Substitutions in an antibody Fv directed at a DUF2922 protein

A surface rich in alanine and glycine gives an antibody few side chains to grip, so recognition must draw on close nonpolar contact and hydrogen bonds to exposed backbone. Such is the site considered here, on a DUF2922 domain-containing protein from Eubacteriales. All structures and effects on binding come from a predictive model's assessment of the interface, and none is measured.

The target sequence is: MAEITKKNLVLTFGTGAGKEVKITIAKPKEGLTSGEISSAMTTIIAANALGEDSLVATKVSAKYVVQQTEAITLA

The starting Fv, numbered sequentially along each chain, is: VH: QVQLQESGPGLVKPSETLSLTCAVSGYSISSGALWGWIRQPPGKGLEWIGSIFYNGRAIYNPSLKSRVTISVDTSKNQFSLKLSSVTAADTAVYYCAGFDEDLGTFSNWGQGTLVTVSS VL: QSVLTQPPSVSAAPGQKVTISCSGSSSKAESYRISWYQQLPGTAPKLLIYDNNKRLSGIPDRFSGSKSGTSATLGITGLQTGDEADYYCGTFDHNNNYVFGGGTKLEIK

Initially, heavy-chain A33, F53, Y54 and N55 meet the target helix around I45 and A46. In CDR-H3, heavy-chain F99 lies against target strand residues A57 and T58, while E101 reaches T42, I45 and K59. The light chain covers target G16 to G18 and the D53 to L55 loop. This Fv is the first template, and each mutant is compared with the template from which it is made.

The first mutant, heavy-chain N55Y with G104Y, is much less likely to bind, by the model. N55 hydrogen-bonds to the target A46 backbone in the template, and G104 grazes T58. No reliable complex emerges, so crowding by either tyrosine is only a possible cause.

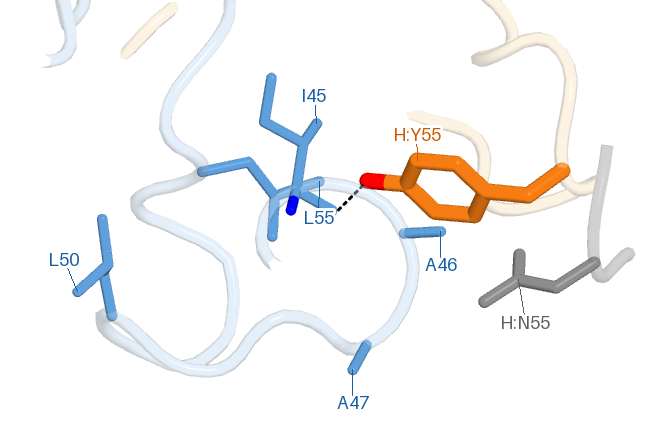
Heavy-chain N55Y near target I45, A46 and L55, with the old side chain gray, the new one orange and target residues blue. Throughout, dashed lines are the polar contacts of just the one model drawn; the text goes by what most predictions agree on, which may be fewer bonds.

Combining heavy-chain S31D, R57I and I59L with light-chain D93N also makes predicted binding far less likely. The original residues have little or no target contact and the mutant cannot be placed with confidence, so the contacts leave this loss unexplained.

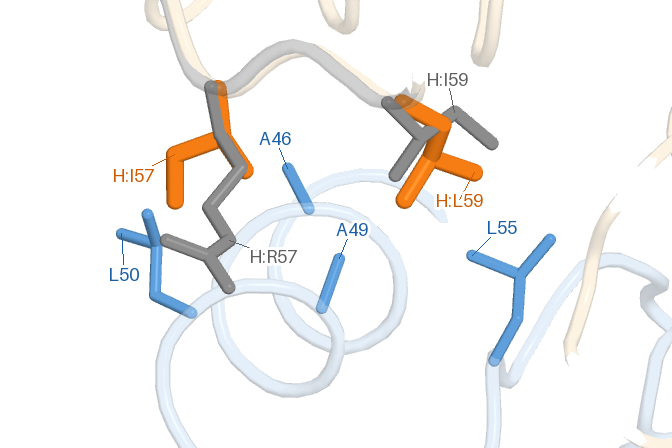
Heavy-chain R57I and I59L, overlaid on the template pose, near target A46, L50 and L55.

With heavy-chain S30T and D102F, the modelled likelihood of binding is about unchanged. Position 30 still skims target T42, and F102 rests against K59, which the aspartate scarcely reached. Heavy-chain A33 loses target I45, however, and light-chain Y32 loses A17, perhaps offsetting the new contact. The template stays.

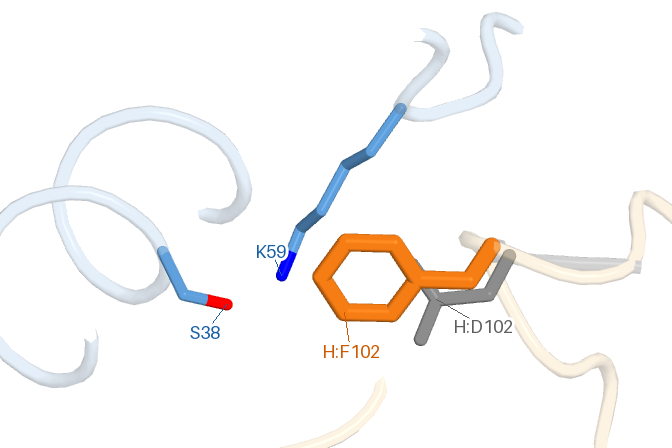
Heavy-chain D102F beside target S38 and K59.

The model finds heavy-chain E101I with light-chain H94L much less likely to bind. E101 hydrogen-bonds to target T42, contacts I45, and holds K59 by both a salt bridge and a backbone hydrogen bond, whereas H94 only brushes A17. No dependable pose results, but isoleucine's lack of a polar side chain is a reasonable suspect.

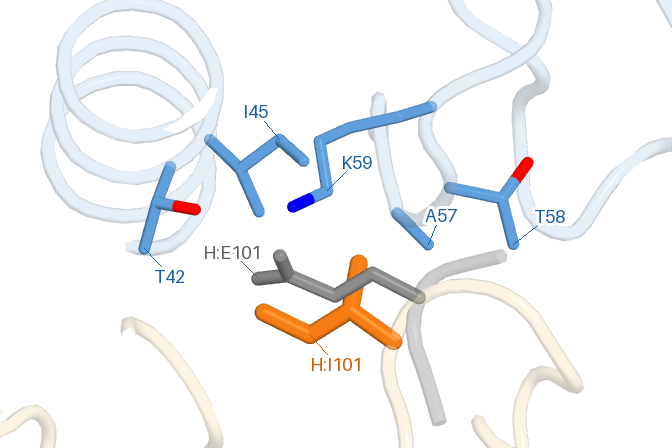
Heavy-chain E101I among target T42, I45 and K59.

Light-chain Y32D and F92I together lower the predicted chance of binding. In the template, Y32 covers target A17, and F92 spans G16 and L55. The mutant's placement is uncertain, though both substitutions remove flat rings that would suit such a low-relief surface.

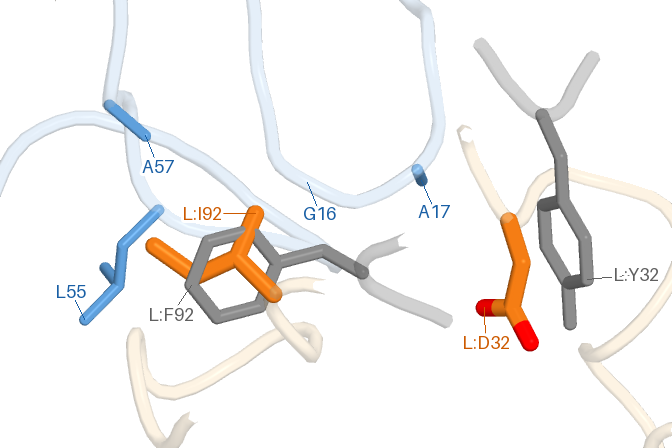
Light-chain Y32D and F92I near target G16, A17 and L55.

Heavy-chain F99W with D102F is more likely to bind, by the model, and becomes the template. Tryptophan gives up the phenylalanine's contact with target T58 but stays against A57 and hydrogen-bonds to its backbone, presumably through the indole NH. F102 again lies along K59. Since D102F brought no gain alongside S30T, F99W may be the main contributor, although it is not tested alone. In this template, heavy-chain R57 also bonds to the target A46 backbone and contacts N48, while light-chain R33, formerly bonded to G18, only grazes it.

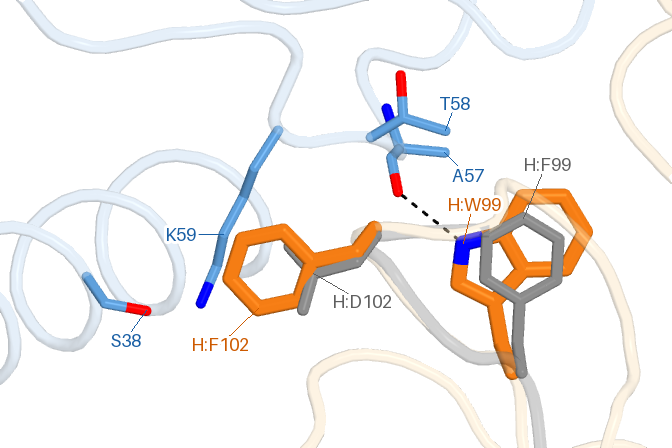
Heavy-chain F99W and D102F beside target A57, T58 and K59.

Predicted binding becomes far less likely with heavy-chain S31K and light-chain R33Y. K31 remains marginal at target T42, and Y33 makes fuller contact with G18, but light-chain Y32 loses A17. These small shifts do not readily account for so large a decline.

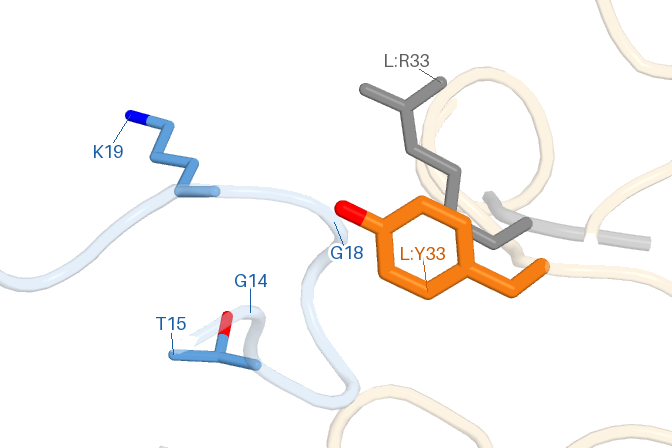
Light-chain R33Y near target T15, G18 and K19.

A mutant carrying heavy-chain F53I and R57Y with light-chain R33G and D93V is, by the model, much less likely to bind. It has no trustworthy pose. The light-chain positions are peripheral, but the heavy-chain substitutions remove a ring that spans target I45, A46 and L55 and the arginine bonded to A46, and either loss could matter.

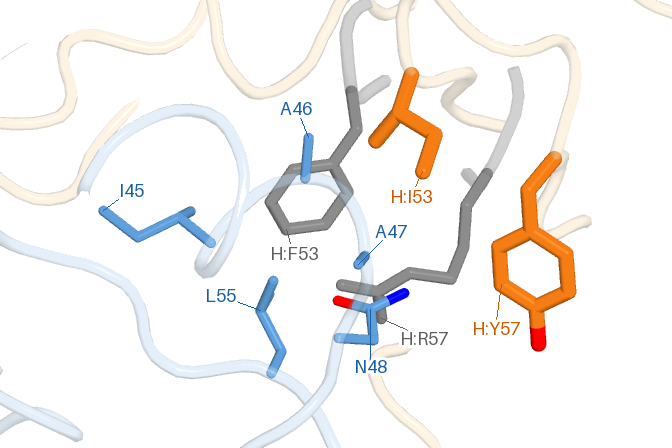
Heavy-chain F53I and R57Y near target I45, A46, N48 and L55.

Heavy-chain S30N with R57P is less likely to bind in the model. Position 30 stays at the fringe of target T42, while P57 loses both the A46 hydrogen bond and the N48 contact. Proline has neither arginine's reach nor its donors, which points toward position 57 as the cause.

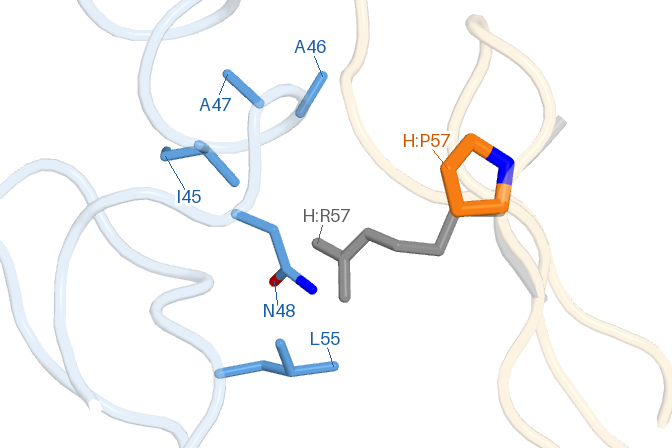
Heavy-chain R57P near target A46 and N48.

For heavy-chain E101N with light-chain Y32L, the modelled chance of binding falls sharply. N101 keeps its contact and backbone bond with target K59, but the shorter, neutral side chain loses the salt bridge, T42 and I45. L32 leaves A17 and merely brushes G16. Light-chain H94 takes up A17, while heavy-chain A33 loses I45, so both chains may contribute to the decline.

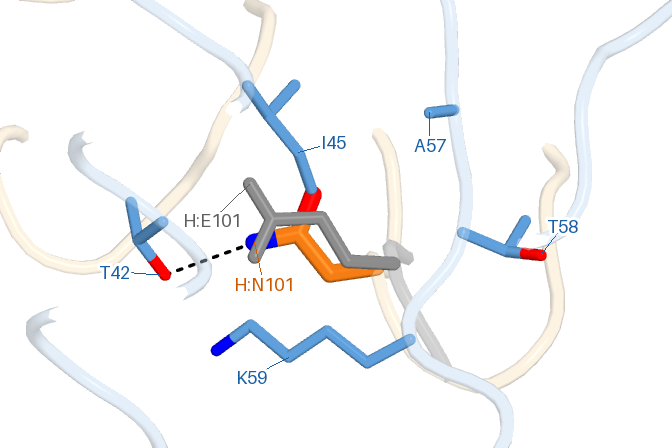
Heavy-chain E101N among target T42, I45 and K59.

Heavy-chain R57M, I59W and W99Y, joined by light-chain Y32V, give a mutant the model considers far less likely to bind. With no credible complex, the causes cannot be separated. The substitutions replace the donors to the target A46 and A57 backbone, remove the ring over A17, and add bulk beside L55.

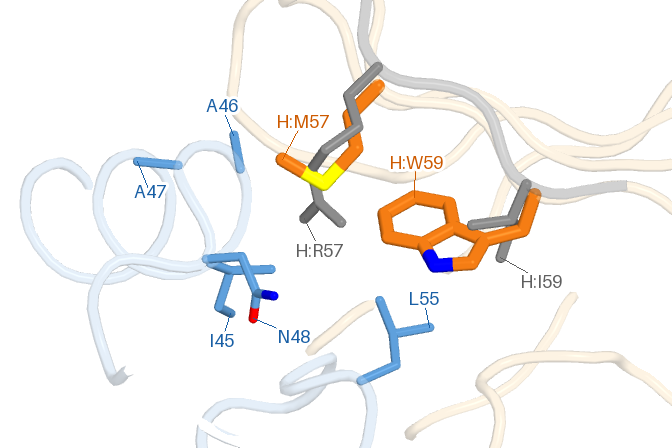
Heavy-chain R57M and I59W, overlaid on the template pose, near target A46, N48 and L55.

The combination of heavy-chain G32S, E101G and F102N with light-chain F92R is likewise predicted to be much less likely to bind, and its pose is unresolved. G32 only skirts target T42, but the other changes remove both side chains holding K59 and put a charge where a ring met G16 and L55.

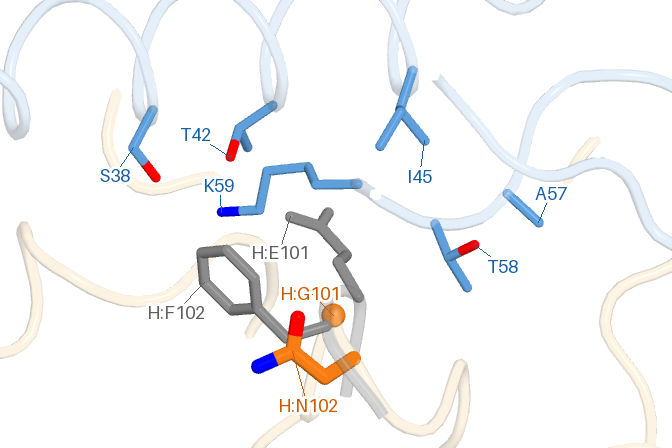
Heavy-chain E101G and F102N near target T42, I45 and K59.

Pairing heavy-chain E101G with light-chain F92Y greatly reduces the modelled likelihood of binding. Y92 preserves the contacts with target G16 and L55, whereas G101 keeps only the backbone bond to K59. This suggests that the glutamate side chain matters and that backbone pairing alone is insufficient, although a cost from the tyrosine hydroxyl cannot be excluded.

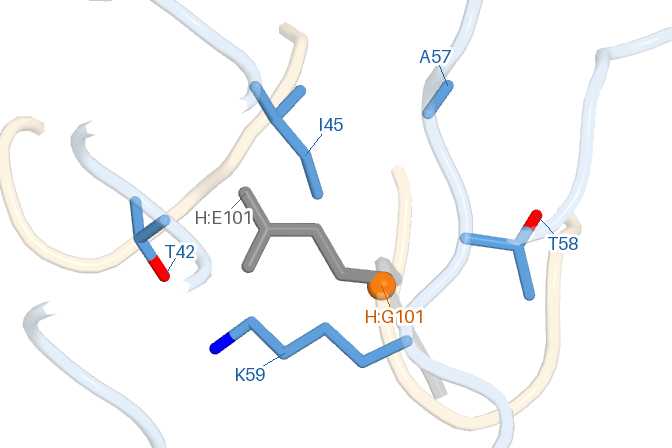
Heavy-chain E101G among target T42, I45 and K59.

By the model, heavy-chain E101I and G104N with light-chain T91S and N96V are far less likely to bind. No firm placement is found. G104 and T91 make only glancing contacts, but the glutamate is again absent, and valine cannot supply side-chain hydrogen bonds where N96 meets the target D53 and L55 backbone.

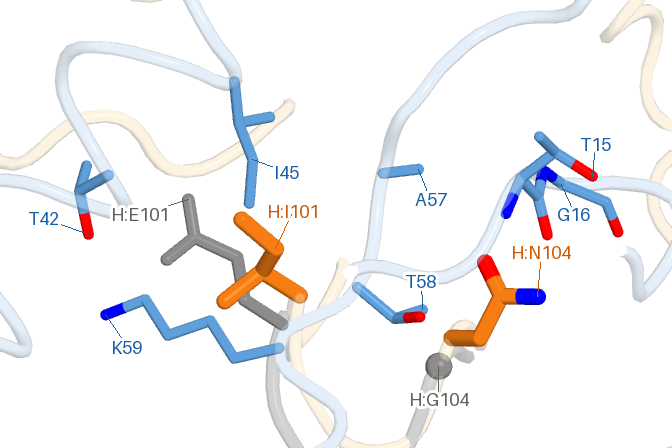
Heavy-chain E101I and G104N, overlaid on the template pose, near target T42, T58 and K59.

Heavy-chain S30T, L34M and T105A with light-chain N96D make predicted binding more likely, and all four enter the template. Position 30 still grazes target T42, and positions 34 and 105 have no stable target contact. D96 stays against S54 and L55 and keeps a bond to the L55 backbone, but loses the one to D53. The substituted residues' contacts do not explain the gain, which may be indirect: heavy-chain R57 now also bonds to the target I45 backbone, Y54 bonds to T43, and I59 closes on L55.

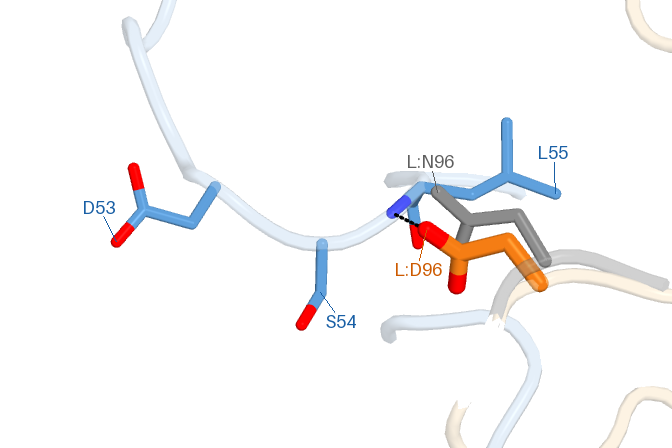
Light-chain N96D beside target D53, S54 and L55.

Heavy-chain R57A with G104I leaves the Fv much less likely to bind, by the model, and without a convincing pose. Alanine cannot replace arginine's bonds to the target I45 and A46 backbone, and isoleucine may crowd T58, which glycine just reaches.

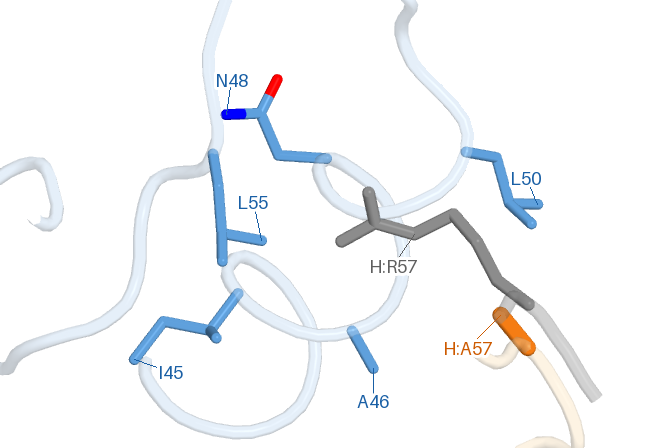
Heavy-chain R57A near target I45, A46 and N48.

The best design therefore carries heavy-chain S30T, L34M, F99W, D102F and T105A with light-chain N96D. The model rates it far more likely to bind than the starting Fv, with moderate confidence in the interface.

Its sequence is: VH: QVQLQESGPGLVKPSETLSLTCAVSGYSITSGAMWGWIRQPPGKGLEWIGSIFYNGRAIYNPSLKSRVTISVDTSKNQFSLKLSSVTAADTAVYYCAGWDEFLGAFSNWGQGTLVTVSS VL: QSVLTQPPSVSAAPGQKVTISCSGSSSKAESYRISWYQQLPGTAPKLLIYDNNKRLSGIPDRFSGSKSGTSATLGITGLQTGDEADYYCGTFDHNDNYVFGGGTKLEIK

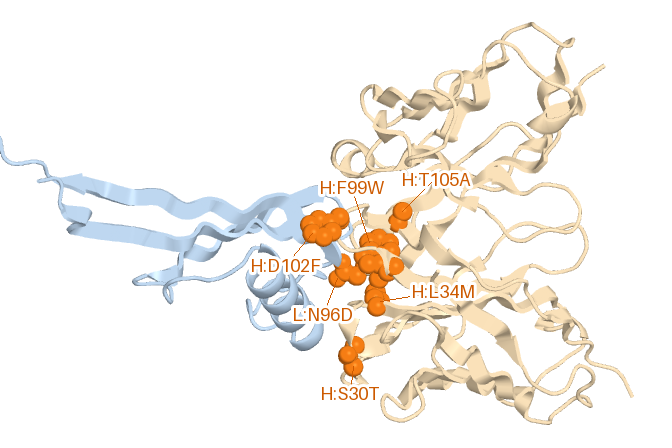
The final complex, with the target pale blue, the Fv pale orange and side chains that differ from the start as orange spheres.

For this target, the predictions favor aromatic rings over small or nonpolar residues, together with hydrogen bonds to exposed backbone. In the heavy chain, that means F53 across target I45, A46 and L55, Y54 at T43 and A46, N55 and R57 as donors to the helix backbone, and W99 at A57. Position 101 appears to need glutamate's length and charge to join target T42 to K59, with F102 alongside. In the light chain, the favored design keeps rings at 32 and 92 over target G16, A17 and L55, and a small polar residue at 96. The changes to avoid are replacing heavy-chain E101 or R57, enlarging heavy-chain G104, and removing the light-chain rings. Because every mutant combines substitutions, these preferences are inferences from recurring patterns.